# A helical minibinder against a pyridoxamine 5'-phosphate oxidase-related protein

## The starting design and how it sat

The starting design was a 64-residue minibinder whose two helices lay against a mostly helical surface of a pyridoxamine 5'-phosphate oxidase-related FMN-binding protein from Herpetosiphonaceae.

Target sequence: MQQQTEQLSDGQRLNAAQIWAFLAKAAVGRLATHDHAHNQSNLTPLFFVCEAPHIYFATQPGHKLNLLRRYPQGVGLQADAFDPESSTSVFVWGRYRDVPLGAEYAHATRLLAFKYGTGFWQQILDQATKALKAGPRAVITTISQATTGCIQIERIGGRRWEHGL

Starting binder sequence: MKKKKKKKKKLLNIYSTIQKAVKQEIEELKENDDDDDDDDNDDEIEVLEMFLDQIEIQKKKLQQ

Predicted starting complex, target first:
């Protein structure tokens, strides 16, 4: 049923397998959080790895992490690809949690290291260098539990548009 | 010129100090690997060893 307004189509809905495949290849996303105290949305770049039903990412202490911990429900991630012939947009909605030290942390670390390579480790090394002033235990803690978070996926969606640019 | 060389040397010393701390932790984890929880120690050792490999790469880049 077509509407009177001429536009690019509403896009074709992606199925779950297509969404997972897209998230596996996407290099960067946008983390969506809401600061309920100030009634403001926050949208920040996020390097992540998706292994359904989890999205793992490394972050550092700061406003973003504080919002994630304080308002862990209703967290979103958006990723897209745009080229002259087509566009794809994928959304994930879920709940934040910290990743505890142990097997899950090591697993998330392997995934992030594999996806992003040397850049991932350089970030950890920079943090460990800063932590050295607090002693060798702080260095070990930084490496072993660099602030790593998880979005527990609760809902996904995606669309793809064909366009003749 | 002297300032750039001093900064590089300072950073190399920092990386070496970090390496020593990480190697010591790995040794302690291996020595204290009893019936408590072997899987957690193995996982932490793996992360630390991956990091050792990467810091060695970065040290070699600095020595150039």
């Amino acid at each position: 049923m077509q509407q009177q307004t001429e536009q690019l189509s509403d896009g074709q809905r992606l199925n779950a397998a297509q969404i997972w495949a897209f998230l596996a290849k996407a290099a960067v996303g946008r983390l969506a959080t809401h600061d309920h105290a100030h009634n403001q949305s926050n949208l920040t770049p996020l390097f992540f790895v998706c292994e359904a039903p989890h999205i793992y990412f490394a972050t550092q202490p700061g406003h973003k992490l504080n919002l994630l911990r304080r308002y862990p429900q209703g967290v979103g991630l958006q990723a897209d690809a745009f080229d002259p012939e087509s566009s794809t947009s994928v959304f994930v909605w879920g709940r934040y949690r910290d990743v505890p030290l142990g097997a899950e942390y090591a697993h998330a670390t392997r995934l992030l290291a594999f996806k992003y390579g040397t850049g991932f480790w350089q970030q950890i090394l920079d943090q460990a260098t800063k932590a050295l002033k607090a002693g060798p235990r702080a260095v070990i803690t930084t490496i072993s539990q660099a602030t790593t978070g998880c979005i527990q996926i609760e809902r996904i969606g995606g669309r793809r548009w064909e366009h003749g640019l | 010129m002297k300032k750039k060389k001093k900064k590089k040397k300072k950073l190399l010393n920092i990386y070496s100090t970090i390496q020593k701390a990480v190697k010591q932790e790995i040794e302690e984890l291996k020595e204290n690997d009893d019936d408590d929880d072997d899987d957690d120690n193995d996982d932490e050792i793996e992360v630390l060893e991956m990091f050792l490999d990467q810091i060695e790469i970065q040290k070699k880049k600095l020595q150039q």

Helix 1 of the binder, from Ile14 to Glu25, ran along the target from Leu125 to Ile140. Helix 2, from Asp43 to Gln58, stretched from the target's Gly102 and Ala106 across to Trp121 and Leu125. The middle of the interface was largely nonpolar, while the binder's Glu25 and Glu46 formed salt bridges with the target's Arg137 and Arg110, respectively.

Structures and binding changes alike came from a model's predictions of the interface, not from lab experiments. At each step a script made one change to the parent sequence, meaning the best design up to that point, and the result was compared with that parent.

## The edges of the interface

The first step was K61R, near the end of helix 2, where the binder's Lys61 only grazed the target's Thr118. Predicted binding was essentially unchanged, and the parent sequence stayed as it was. Arg61 made the same glancing contact, so one long, positively charged side chain apparently served as well as another.

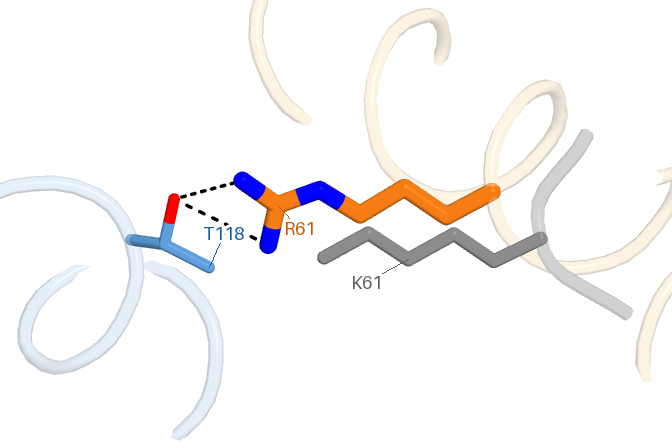
K61R beside the target's Thr118, with the old side chain in gray, the new one in orange and the target's residues in blue. The close-ups each come from a single predicted structure, whose polar contacts are dashed; the description keeps to bonds found in a majority of the models.

Next came E44H. The binder's Glu44, early in helix 2, rested against the target's Ser144 and formed a hydrogen bond with it. The change made no real difference to predicted binding and was not kept. His44 preserved both interactions and also reached the target's Leu101, which suggested that a negative charge was not needed here.

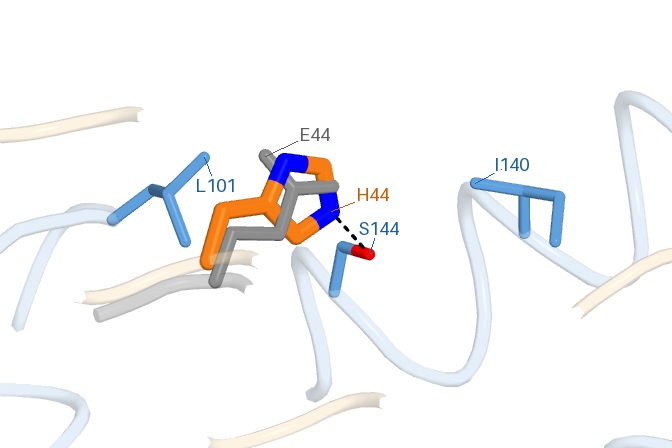
E44H with the target's Leu101, Ile140 and Ser144.

A21G removed the methyl group of the binder's Ala21, which sat in helix 1 against the target's Pro136. Predicted binding was greatly reduced, so alanine stayed. Gly21 lost the proline and merely brushed the target's Ile140, while the binder's Asp43 lost touch with the target's Ala106. Glycine offers no side chain for packing and makes a helix more flexible, and both effects may have contributed.

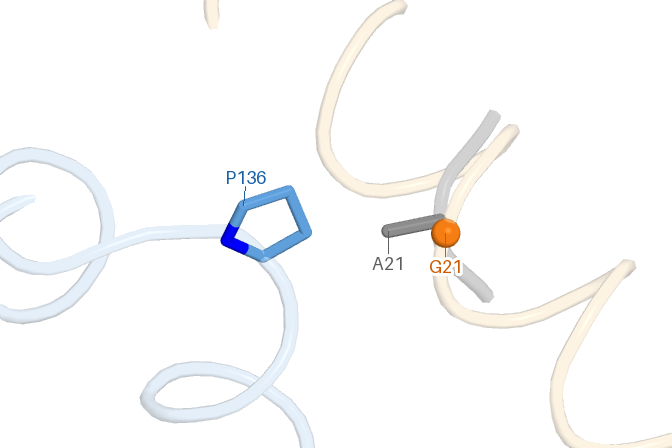
A21G beside the target's Pro136.

D43Y altered the binder's Asp43, which lay in helix 2 against the target's Gly102 and Ala106. This step improved predicted binding, and Tyr43 became part of the parent sequence. The tyrosine covered the target's Ala103 as well as Gly102 and Ala106, and the binder's Val47 gained contact with the target's Ser144. Glycine and alanine leave a shallow surface with no charged side chain, which probably suited a flat aromatic ring better than a carboxylate.

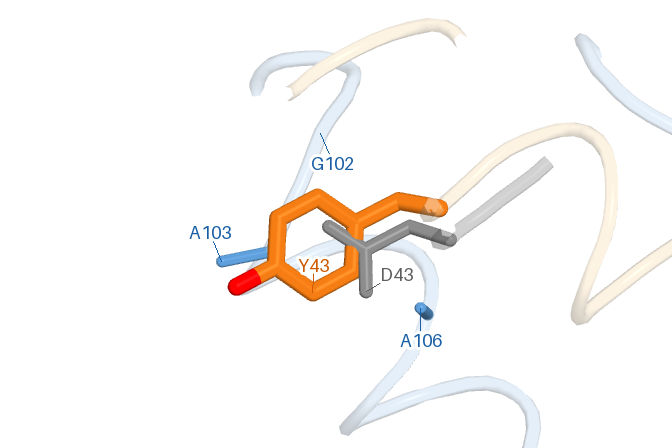
D43Y with the target's Gly102, Ala103 and Ala106.

## The nonpolar core

V47I added a carbon to the binder's Val47, a helix 2 residue touching the target's Tyr105, Ala106 and Ser144. Predicted binding stayed about level, and valine was retained. Ile47 kept Tyr105 and Ser144 but let go of Ala106, while the binder's Glu44 gained a hydrogen bond to the target's Gln145. The larger side chain seemed to redistribute contacts without tightening the fit.

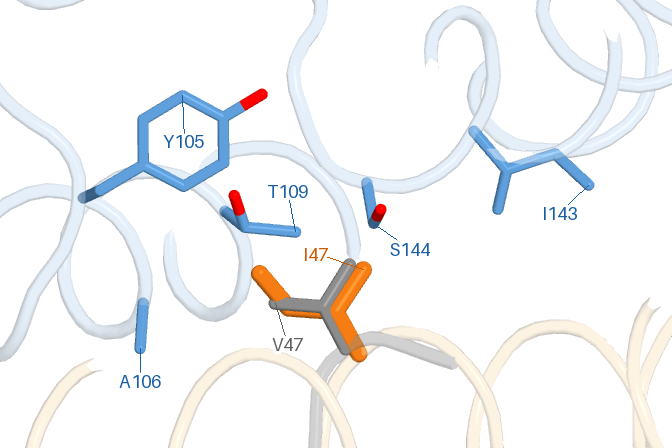
V47I among the target's Tyr105, Ala106, Thr109, Ile143 and Ser144.

I18V took a carbon from the binder's Ile18, which reached from helix 1 to the target's Ala128 and Val139. Predicted binding was reduced, and the change was dropped. Val18 touched the target's Ala128 and Thr129 but no longer Val139, so it probably filled the space less well. A new hydrogen bond from the binder's Tyr15 to the target's Gln122 did not make up the difference.

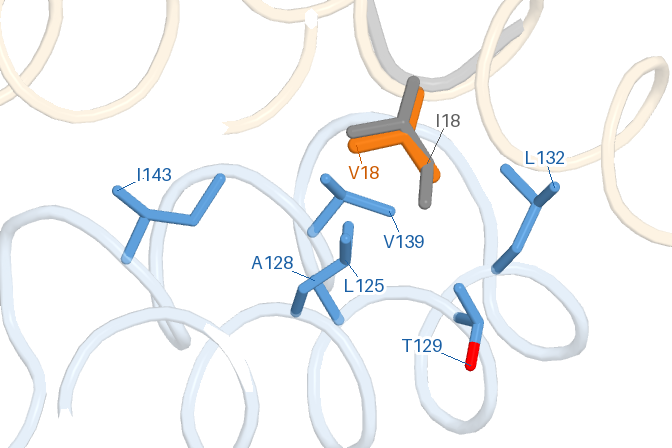
I18V with nearby target residues including Ala128, Thr129 and Val139.

In L48G, the residue replaced was the binder's Leu48, which leaned from helix 2 against the target's Ile143 and Ser144. A large reduction in predicted binding followed, and leucine stayed. The model could not place this variant reliably, so its contacts could not be read. Removing a large nonpolar side chain plausibly left a cavity, and glycine may also have loosened the helix.

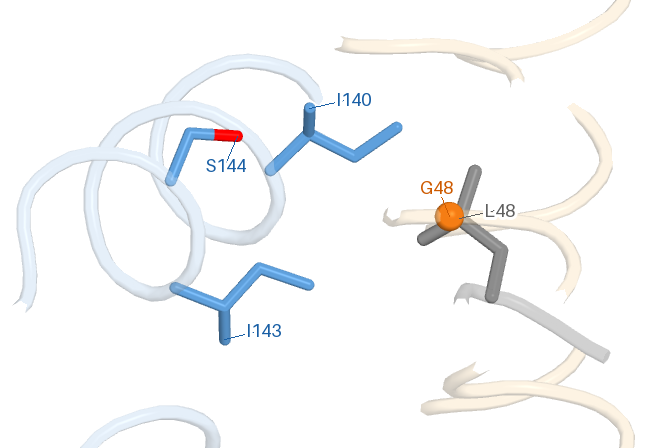
L48G with the target's Ile140, Ile143 and Ser144.

## The charged periphery

E28Q neutralized the binder's Glu28, late in helix 1, which made only faint contact with the target's Arg137. Predicted binding hardly moved, and the parent sequence was kept. Gln28 had no lasting contact with the target. Although opposite charges had been close together, their loose pairing apparently contributed little.

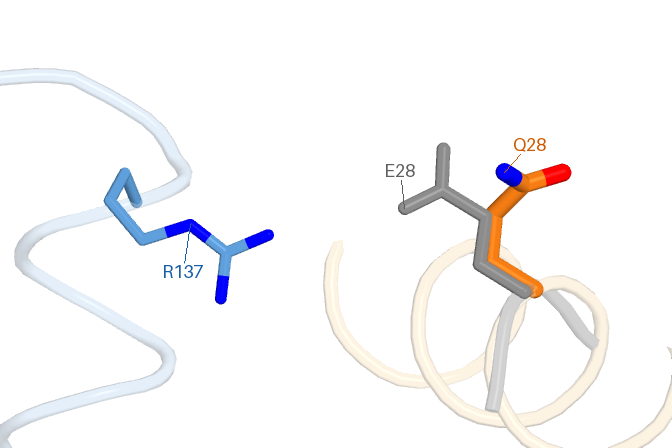
E28Q near the target's Arg137.

D40Y replaced the binder's Asp40, at the start of helix 2, which just skimmed the target's Leu101 and Gly102. Predicted binding was effectively unchanged, so aspartate remained. Tyr40 did settle against Leu101, but a contact this far out may have stayed too exposed to matter. The substitution that had helped at binder position 43 brought no such gain a turn away.

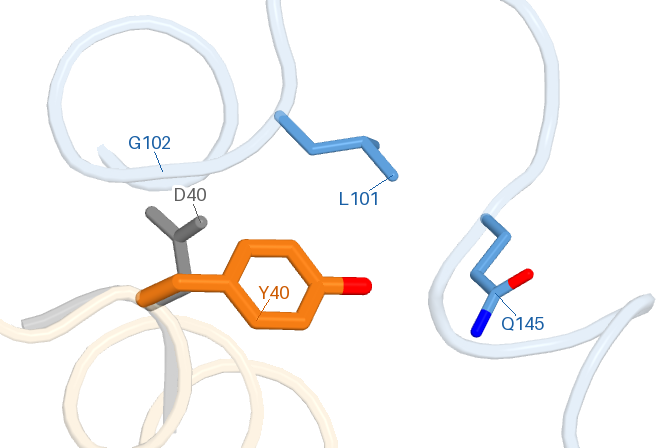
D40Y with the target's Leu101, Gly102 and Gln145.

K6R changed the binder's Lys6, early in helix 1 and without a consistent partner on the target. The step left predicted binding about where it was and was not carried forward. Arg6 found no partner either, as might be expected for a swap that conserved charge away from the interface.

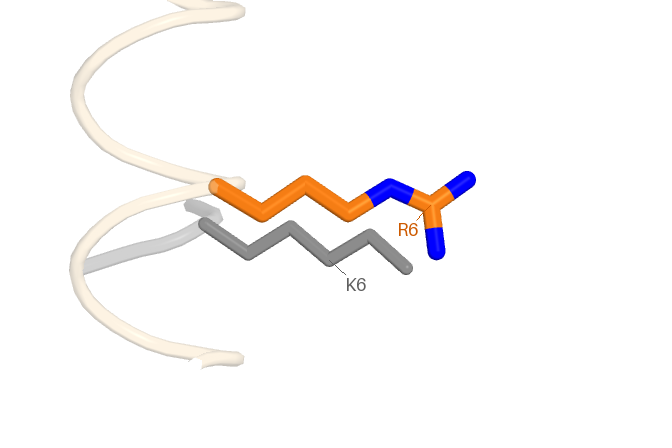
K6R, with no target residue close enough to be drawn.

## The core and its Ser144 flank

I55V shortened the binder's Ile55, which lay in helix 2 against the target's Leu125. There was no appreciable change in predicted binding, and isoleucine was retained. Val55 still reached Leu125, although the binder's Val47 lost the target's Ser144. A smaller branched side chain was apparently enough for this contact.

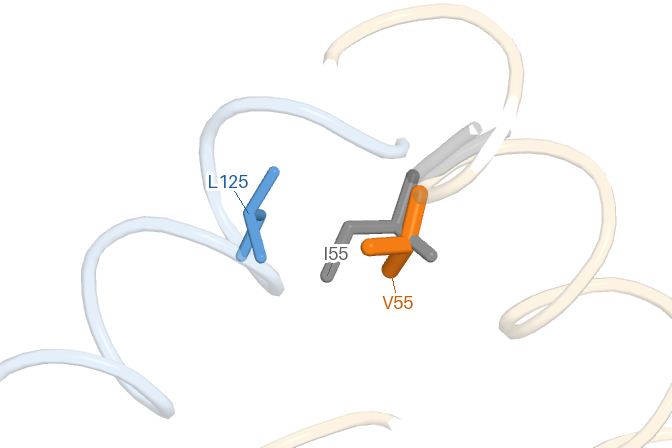
I55V beside the target's Leu125.

I18L returned to the binder's Ile18 and its contacts with the target's Ala128 and Val139, keeping the size but moving the branch point. It reduced predicted binding and was discarded. Leu18 held both contacts and added the target's Leu132, but on helix 2 of the binder, Val47 lost the target's Ser144 and Ile55 lost Leu125. Together with the valine result, this suggested that isoleucine's particular shape helped both helices sit properly.

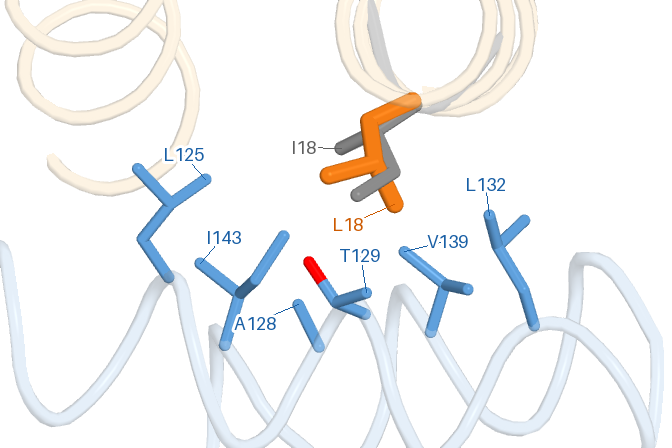
I18L with nearby target residues including Ala128, Leu132 and Val139.

E44G stripped the side chain from the binder's Glu44, which touched and hydrogen-bonded to the target's Ser144. Predicted binding came out reduced, so the parent sequence stood. Gly44 only grazed the target's Leu101. The binder's Val47 and Leu48 also parted from Ser144, and Ile55 from the target's Leu125, though Val47 gained the target's Thr109. Since histidine had been tolerated, the likely problem was the missing side chain or a more flexible helix, rather than the lost charge.

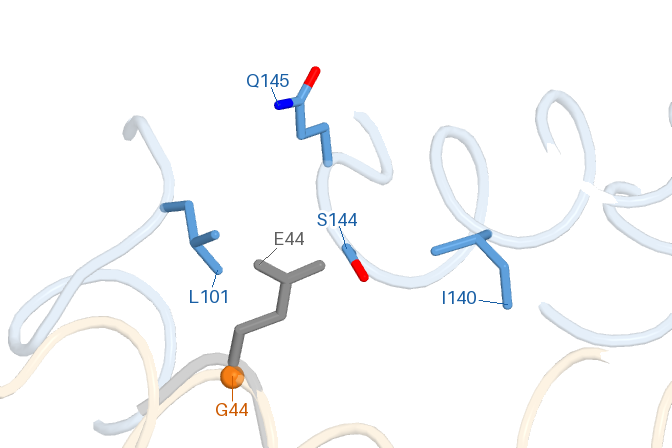
E44G with the target's Leu101, Ile140, Ser144 and Gln145.

F51W enlarged the binder's Phe51, which sat in the middle of helix 2 among the target's Trp121, Ile124, Leu125 and Ile143. Predicted binding was sharply reduced, and phenylalanine stayed. Trp51 touched the same residues, but the binder's Leu48 came away from Ile143, and its Glu44 and Val47 no longer rested against the target's Ser144. The bulkier ring may have wedged helix 2 out of position. New polar links from the binder's Tyr15 and Glu28 to the target's Gln122 and Arg137, respectively, did not compensate.

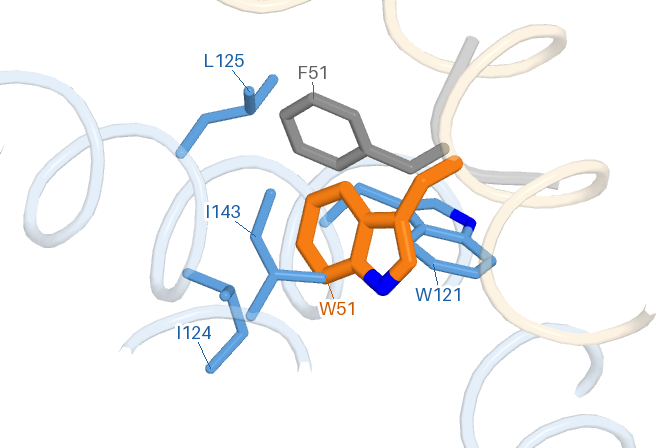
F51W among the target's Trp121, Ile124, Leu125 and Ile143.

## Helix 2 and the connecting loop

Q54H changed the binder's Gln54, which rested on the target's Trp121. Predicted binding was improved, and His54 joined Tyr43 in the parent sequence. The histidine lay against the target's Thr118, Trp121, Gln122 and Leu125, hydrogen-bonding to both the side chain and the backbone of Gln122. Its ring can pack and hydrogen-bond at once, which probably suited this partly polar patch.

The rest of the interface shifted too. The binder's Tyr15 gained a hydrogen bond to the target's Gln122, Ile18 reached the target's Leu125, and Val47 reached its Thr109. Meanwhile the binder's Val22 left the target's Ile140 and Glu44 left Ser144, so neither of those contacts appeared essential.

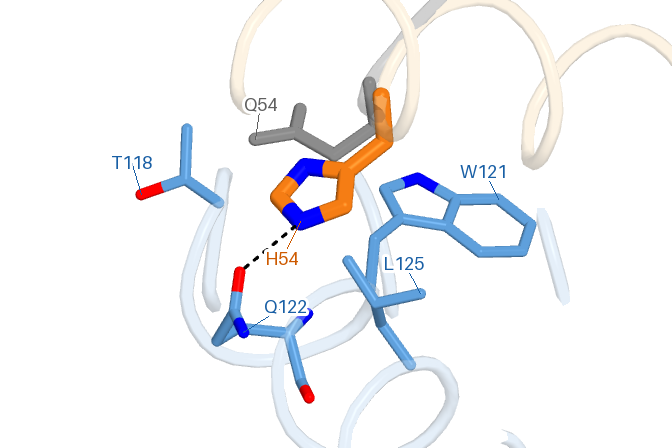
Q54H with the target's Thr118, Trp121, Gln122 and Leu125.

H54E then replaced the binder's His54, with its broad contact and its hydrogen bonds to the target's Gln122. With glutamate, predicted binding was reduced, so histidine was kept. Glu54 touched the target's Trp121 and hydrogen-bonded to Thr118, but lost Gln122 and Leu125, and most of the wider shifts reversed. Like glutamine, glutamate lacks a ring, and its carboxylate cannot donate hydrogen bonds, which may explain the poorer fit.

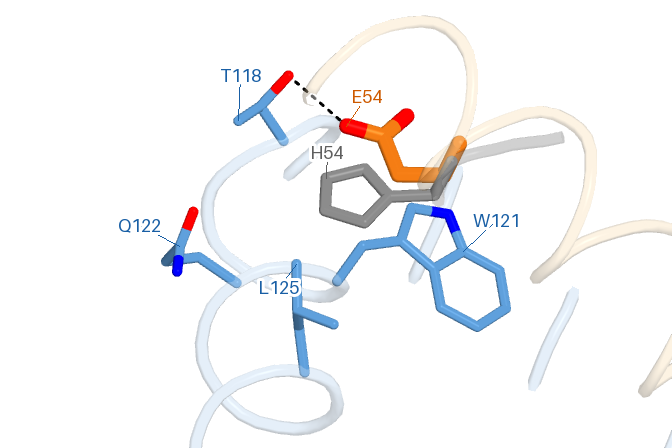
H54E with the target's Thr118, Trp121, Gln122 and Leu125.

D34E lengthened the binder's Asp34, in the loop between the helices, where it made no persistent contact with the target. Predicted binding was much the same, and the change was not adopted. Glu34 also stayed clear of the target, so the extra length presumably had nothing to act on.

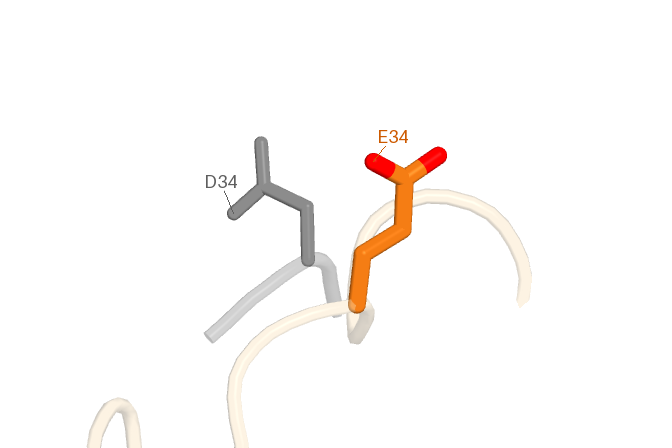
D34E, with no target residue near enough to be shown.

V47I was tried again in the parent sequence containing His54, where the binder's Val47 touched the target's Tyr105, Ala106 and Thr109. Predicted binding was practically unchanged, and valine remained. Ile47 exchanged Thr109 for the target's Ser144. The binder's Val22 and Glu44 recovered their earlier contacts, while Tyr15 lost the target's Gln122 and Ile18 lost Leu125. These gains and losses seemed to balance.

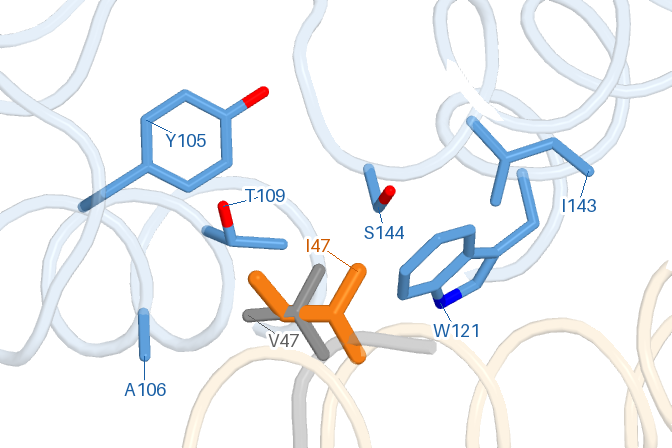
V47I with nearby target residues including Tyr105, Ala106, Thr109 and Ser144.

Y43I replaced the binder's Tyr43, which spread over the target's Gly102, Ala103 and Ala106. The change greatly reduced predicted binding, and tyrosine stayed. Ile43 reached only Ala106, and the binder's Val47 traded the target's Tyr105 for Trp121. The binder's Tyr15 and Ile18 also lost the target's Gln122 and Leu125, respectively. Nonpolar character alone was evidently not enough, and the ring's reach and flatness probably explained its advantage over both aspartate and isoleucine.

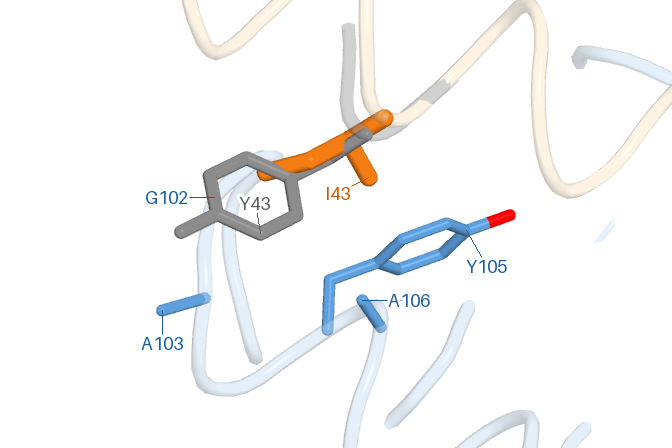
Y43I with the target's Gly102, Ala103, Tyr105 and Ala106.

## The final interface

The best design overall carried D43Y and Q54H. Its predicted binding was greatly improved over the start, and its interface was modelled with confidence.

Final binder sequence: MKKKKKKKKKLLNIYSTIQKAVKQEIEELKENDDDDDDDDNDYEIEVLEMFLDHIEIQKKKLQQ

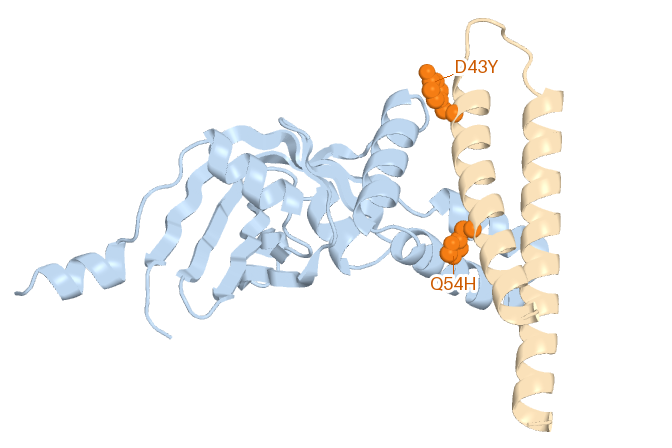
The whole final complex, with the target in pale blue, the binder in pale orange and the side chains that differ from the start as orange spheres.

For this target, the predictions favored a closely fitted nonpolar core with a ring on either side. In the core, binder position 51 preferred phenylalanine to tryptophan against the target's Trp121, Ile124, Leu125 and Ile143. Position 18 preferred isoleucine to valine or leucine against the target's Ala128 and Val139, whereas positions 47 and 55 accepted either valine or isoleucine. On the flanks, the predictions favored tyrosine at binder position 43, over the target's Gly102, Ala103 and Ala106, and histidine at position 54, beside the target's Trp121 and Gln122.

The predictions argued against extra bulk at binder position 51, isoleucine at 43 and glutamate at 54. They also disfavored glycine in place of the binder's Ala21, Glu44 or Leu48, even though none of these was among the final design's main contacts. The changes tried at the outlying binder positions 6, 28, 34, 40 and 61 made little difference. Overall, the predictions favored side chains whose shape matched the target's surface while leaving both helices well seated.